# Side-chain swaps in a minibinder against a type III secretion needle protein

A helical surface that mixes methionines, leucines and aromatic rings with charged and hydroxyl-bearing side chains poses a double problem: a partner must cover the nonpolar groups without stranding the polar ones. The bacterial type III secretion system needle protein presented such a site to a 72-residue minibinder with two helices. All structures and binding outcomes here were computed, not measured.

Target sequence: MNIGNKAPGLDLGSMFQTGVNSIGDKGKELQARMENLMSQDQVSPEDMMQIQFEMGQYNAALEALSSVTKSMTDMLKSLSQRTG

Starting binder sequence: SEEEIDEWDDIYSIVANFAKLALDKAKELVANGEPEDAKIAKELERQYKETKKERKQYRKSFKKLKKILRAN

Predicted complex (target, then binder):
Amino acid sequence: MNIGNKAPGLDLGSMFQTGVNSIGDKGKELQARMENLMSQDQVSPEDMMQIQFEMGQYNAALEALSSVTKSMTDMLKSLSQRTG
Amino acid sequence: SEEEIDEWDDIYSIVANFAKLALDKAKELVANGEPEDAKIAKELERQYKETKKERKQYRKSFKKLKKILRAN
Repeated sequence: MNIGNKAPGLDLGSMFQTGVNSIGDKGKELQARMENLMSQDQVSPEDMMQIQFEMGQYNAALEALSSVTKSMTDMLKSLSQRTG
Repeated sequence: SEEEIDEWDDIYSIVANFAKLALDKAKELVANGEPEDAKIAKELERQYKETKKERKQYRKSFKKLKKILRAN
């Protein structure tokens, strides 16, 4: 029975943190780019299209991580109930 | 721009690997005969497949965006 983070290097906790960090870093980058664009007198259509595209990818990645996290929480709850 | 596509591809790869690891753990629990774990494993398999599909769709959408930008 695997309780806690016993697996080497690729445990669920480590993979979750890697996903959170990677998406979070991208979100901070997108926020900074958006703030920079908002400070300009004129914004190129190319920059607007690119940031809109990346915001869509950010939302998709965040939704995917959130969905897996919920399923993993359900799995951990099921495991906890069996060990009691 | 090429570096940016690699970063999103890496992000989707990380999420897919997380889903795969969770799926493998759920399959281990199903082998112990608990019916609730089978439901969780099926949902995790769907999420893993969906994440892989989103990664492929991202690559197609990125190529389309670059074609539009080059037309200018």

Each design was built from the running best, initially the starting binder, and compared with it.

## p.Gln47Phe

With p.Gln47Phe, binding was predicted to be compromised. In the binder's second helix, Gln47 had touched target Ser67 and Val68 and hydrogen-bonded to Ser71 and the Ser67 backbone. Phenylalanine cannot make those bonds and may also have been too bulky, although the variant could not be placed reliably.

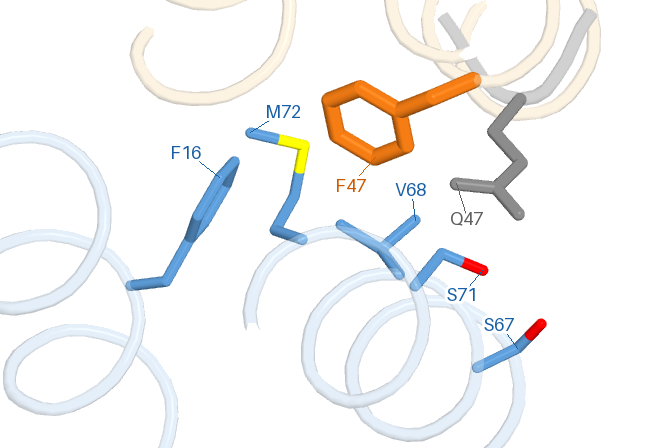
Binder p.Gln47Phe, with the old side chain gray, the new one orange, and target residues including Ser67, Val68 and Ser71 blue. In every panel, a dashed line is a polar contact in that particular model; the text follows the consensus of the predictions, so the two can differ.

## p.Phe18Trp

For modelled binding, p.Phe18Trp was harmful. Phe18, in the binder's first helix, had nestled among target Leu12, Met15, Phe16, Leu65, Val68 and Met72. No dependable complex emerged with tryptophan, whose larger ring system plausibly overfilled this hydrophobic pocket.

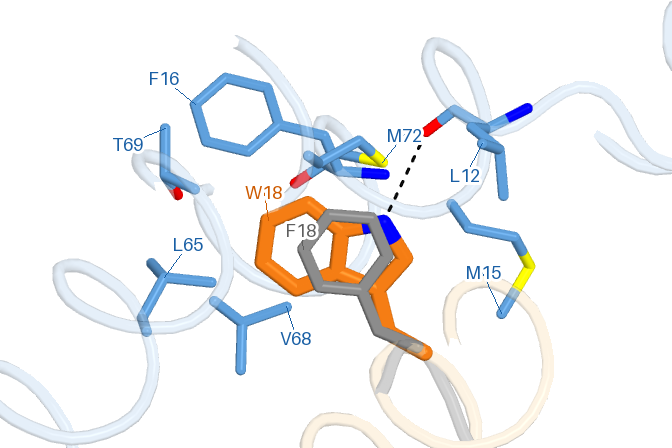
Binder p.Phe18Trp among target Met15, Phe16, Leu65, Val68 and Met72.

## p.Ile40Trp

Against the running best, the predicted outcome of p.Ile40Trp was a loss. Binder Ile40, in the second helix, had rested against target Asp74 and Met75. The variant's position was uncertain, but an indole may have been too large to lie there.

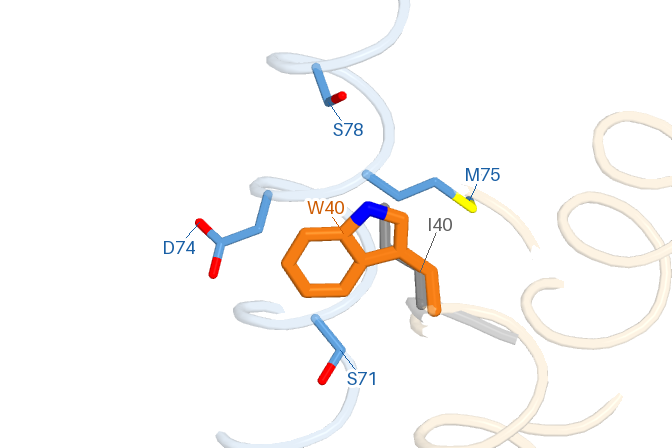
Binder p.Ile40Trp beside target Ser71, Asp74, Met75 and Ser78.

## p.Asp37Trp

Per the model, p.Asp37Trp probably lowered affinity. Asp37, in the binder's second helix, had hydrogen-bonded to target Ser78. Trading a compact acceptor for a bulky aromatic group presumably sacrificed that bond, though the new contacts could not be established.

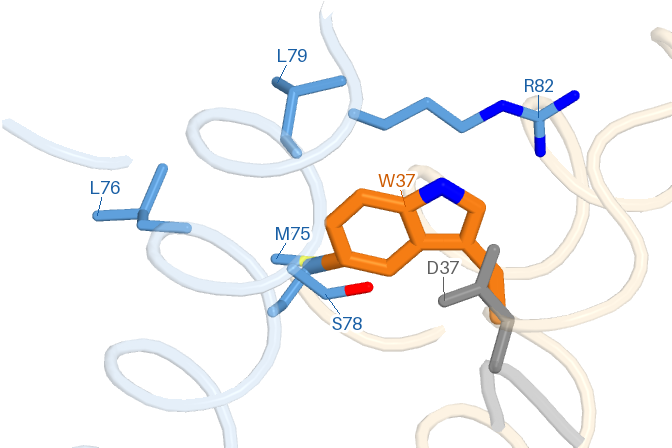
Binder p.Asp37Trp near target Ser78, Leu79 and Arg82.

## p.Tyr58Gln

The p.Tyr58Gln variant was expected to bind less tightly than the running best. Binder Tyr58, in the second helix, had lain against target Phe53 and Gln57. Glutamine gave no trustworthy arrangement, perhaps because a flexible amide could not replace the broad aromatic face.

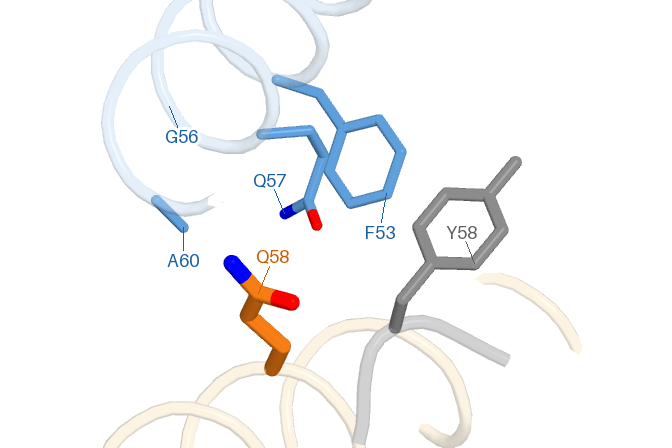
Binder p.Tyr58Gln, laid onto the earlier design's pose, with target Phe53 and Gln57.

## p.Glu4Ser

Making p.Glu4Ser left predicted binding essentially untouched. In the binder's first helix, Glu4 had formed a salt bridge with target Arg33 and a hydrogen bond with Gln50, while sitting near the like charges of Glu29 and Glu54. Serine instead hydrogen-bonded to target Glu54. Lost attraction and relieved repulsion may have cancelled, and the swap was not kept.

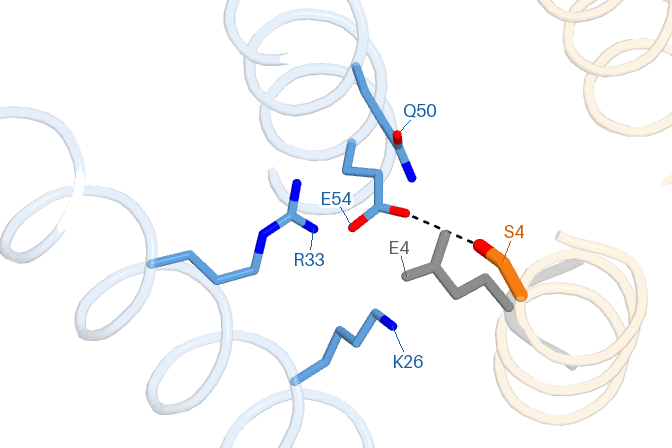
Binder p.Glu4Ser with target Arg33, Gln50 and Glu54.

## p.Leu44Asn

For computed binding, p.Leu44Asn was detrimental. Binder Leu44, in the second helix, had leaned on target Ser71. Although serine is polar, asparagine yielded no credible complex, suggesting that nonpolar coverage mattered more here than a potential hydrogen bond.

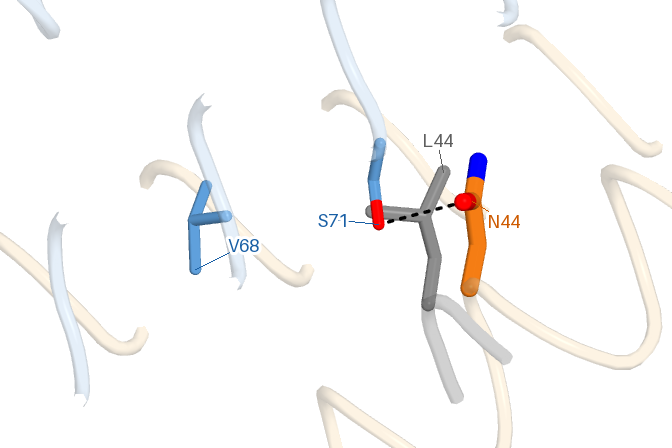
Binder p.Leu44Asn facing target Val68 and Ser71.

## p.Tyr12Ile

Relative to the running best, p.Tyr12Ile was a predicted loss. Tyr12, in the binder's first helix, had hydrogen-bonded to target Gln57 and contacted Ala61. Isoleucine lacks both the reach and the hydroxyl, and either could have mattered; its own placement remained unresolved.

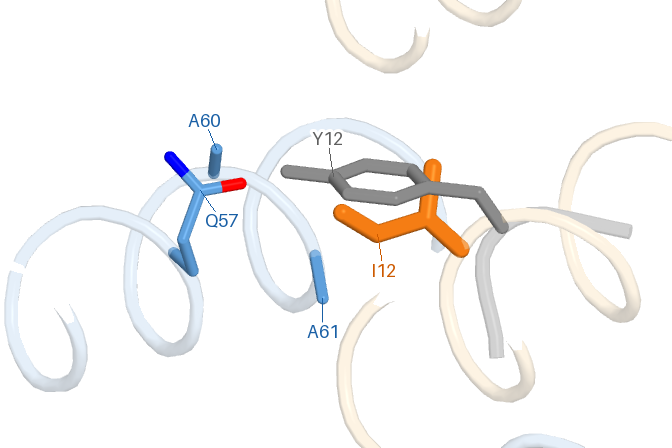
Binder p.Tyr12Ile beside target Gln57, Ala60 and Ala61.

## p.Gln47Asn

According to the model, p.Gln47Asn probably did not alter affinity. Like glutamine, binder Asn47 touched target Ser67 and Val68 and hydrogen-bonded to Ser71 and the Ser67 backbone. Elsewhere, binder Tyr12 gained a bond to the backbone of target Gln57, while binder Glu43 approached the like-charged target Asp74. A shorter amide apparently served where phenylalanine had not, but the swap was not carried forward.

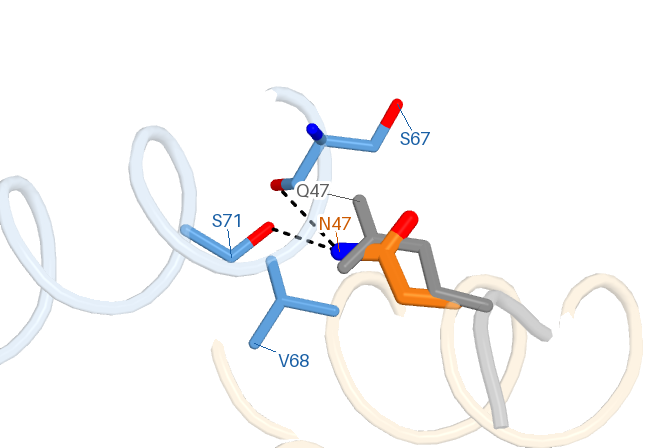
Binder p.Gln47Asn with target Ser67, Val68 and Ser71.

## p.Glu4Arg/p.Thr51Trp

The p.Glu4Arg/p.Thr51Trp design was predicted to hold the target less tightly than the running best. Binder Glu4 had paired with target Arg33, whereas Thr51, in the binder's second helix, had only grazed target Ala64. Arginine might have repelled Arg33, or tryptophan might have crowded the interface. With the swaps combined and no secure structure, neither could be blamed alone.

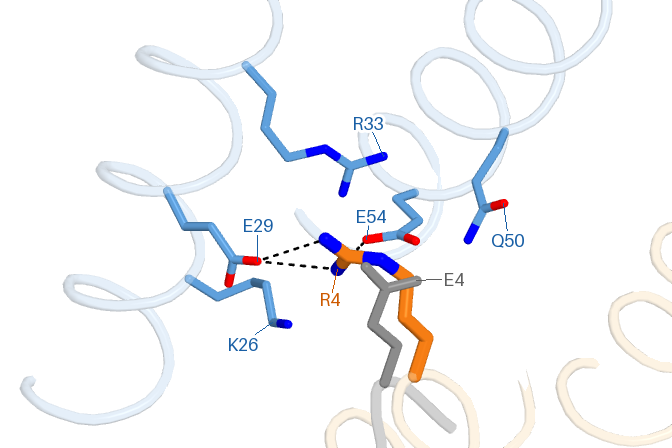
Binder p.Glu4Arg near target Glu29, Arg33, Gln50 and Glu54.

## p.Ile40Val

With p.Ile40Val in place, modelled binding was impaired. Valine, one carbon smaller, may have covered target Asp74 and Met75 less fully than isoleucine, although its contacts were indeterminate. Together with the tryptophan result, this suggested a narrow size preference.

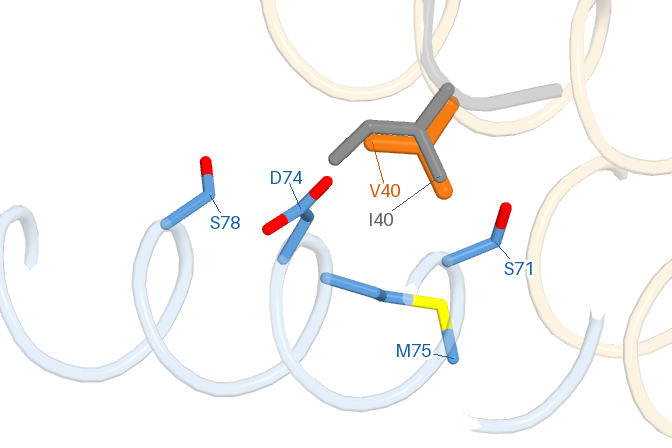
Binder p.Ile40Val beside target Asp74 and Met75.

## p.Ser61Trp

For predicted binding, p.Ser61Trp was damaging. Binder Ser61, in the second helix, had sat against target Phe53. The variant found no convincing fit, possibly because space adequate for serine could not accommodate an indole.

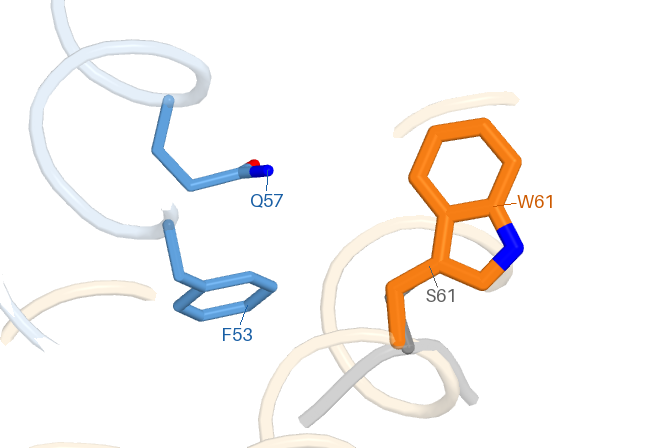
Binder p.Ser61Trp, laid onto the earlier design's pose, with target Phe53 and Gln57.

## p.Ile11Val/p.Glu28Ile

The computed outcome of p.Ile11Val/p.Glu28Ile, both in the binder's first helix, was a loss against the running best. Ile11 had contacted target Ser22, Ile23 and Lys26, while binder Glu28 had no consistent partner on the target. The variant's geometry was unreliable. Reduced packing by valine was plausible, but could not be separated from the effect of removing the glutamate.

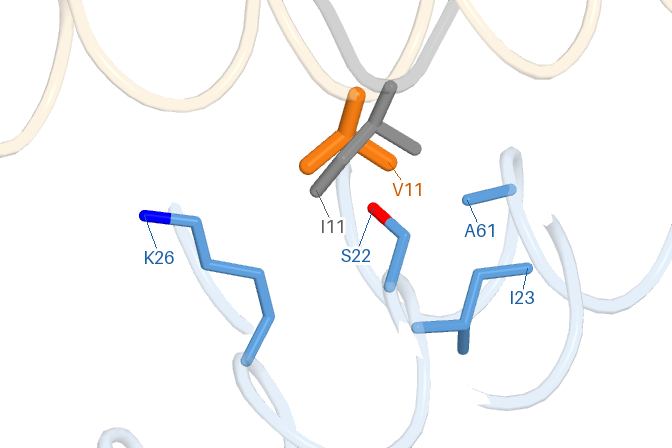
Binder p.Ile11Val with target Ser22, Ile23 and Lys26.

## p.Leu21Ala

Per the model, p.Leu21Ala probably boosted affinity. In the binder's first helix, Leu21 had touched target Asp11, Leu12 and Met15; alanine retained only Met15. Binder Glu4 also lost its hydrogen bond to target Gln50. These losses did not explain the gain, although leucine may have crowded its neighbours. This design became the running best.

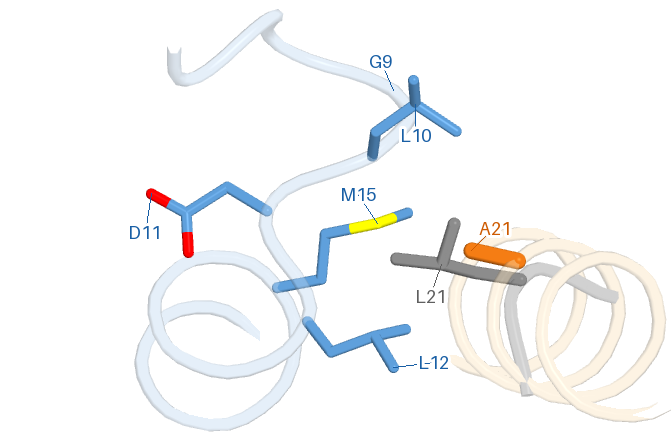
Binder p.Leu21Ala near target Asp11, Leu12 and Met15.

## p.Glu50Lys/p.Glu54Tyr

The p.Glu50Lys/p.Glu54Tyr variant was expected to bind far more tightly than the running best. In the binder's second helix, Glu50 had made no lasting target contact, and Glu54 had merely brushed target Ala60 and Ala64. Lys50 now formed a salt bridge with target Glu63, while Tyr54 covered both alanines and hydrogen-bonded to the same glutamate.

Elsewhere, binder Tyr12 regained contact with target Ala61, and binder Gln47 lost its packing against target Val68 and its bonds to the Ser67 and Val68 backbones. Replacing two acids with a cation and an aromatic donor plausibly suited this acidic, alanine-lined patch, but neither swap was tested alone. Both entered the running best.

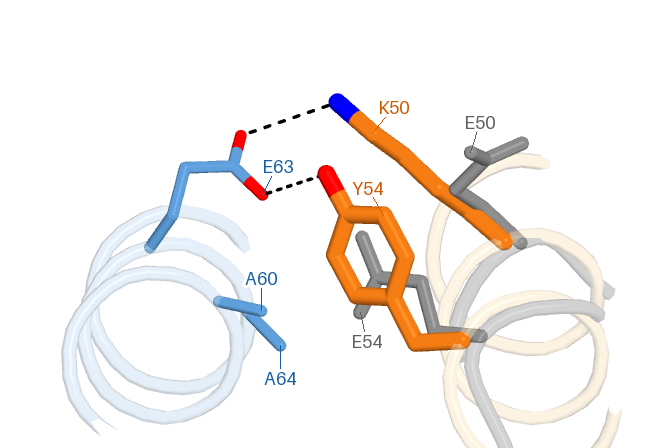
Binder p.Glu50Lys/p.Glu54Tyr with target Ala60, Glu63 and Ala64.

## p.Phe62Ala

With p.Phe62Ala added, binding was predicted to improve. Both the old and new side chains, in the binder's second helix, touched target Phe53. The backbones of binder Ser1 and Glu4 gained hydrogen bonds to target Gln50 and Lys26, respectively. Binder Ile5 also met target Gln50, while binder Ile11 lost contact with target Ser22. Removing the ring may have let the binder's amino terminus settle closer. The swap was kept.

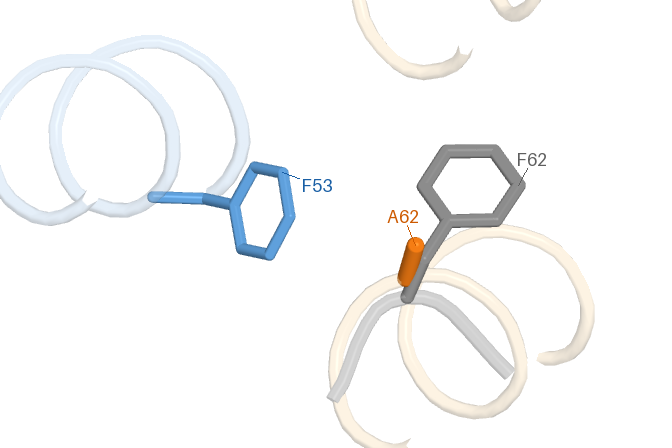
Binder p.Phe62Ala beside target Phe53.

## The resulting interface

The overall best design was p.Leu21Ala/p.Glu50Lys/p.Glu54Tyr/p.Phe62Ala, which ranked far above the start in predicted binding and gave a confidently modelled interface.

Final binder sequence: SEEEIDEWDDIYSIVANFAKAALDKAKELVANGEPEDAKIAKELERQYKKTKKYRKQYRKSAKKLKKILRAN

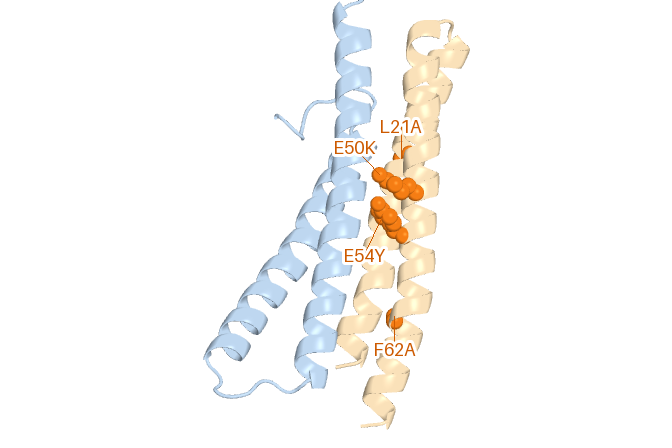
The whole final complex, with the target pale blue, the binder pale orange, and side chains that differ from the start as orange spheres.

The predictions favored nonpolar side chains matched in size to their surroundings. Binder Phe18 occupied the pocket around target Phe16, Leu65 and Met72, Ile40 met target Met75, and Leu44 covered target Val68 and Ser71. Tyrosines were preferred at binder positions 12 and 58, near target Gln57. Binder Trp8 also contacted that region but was never varied.

Among polar contacts, the predictions favored binder Asp37 opposite target Ser78 and Arg82, and Lys50 with Tyr54, as a pair, opposite target Glu63. Either amide served at binder position 47, as did glutamate or serine at position 4. Small side chains were preferred elsewhere on the binder: alanine at 21 and 62, and serine at 61.

The binder swaps to avoid, on these predictions, were tryptophan at 18, 37, 40 or 61, phenylalanine at 47, valine at 40, isoleucine at 12, and the polar amides tried at 44 and 58.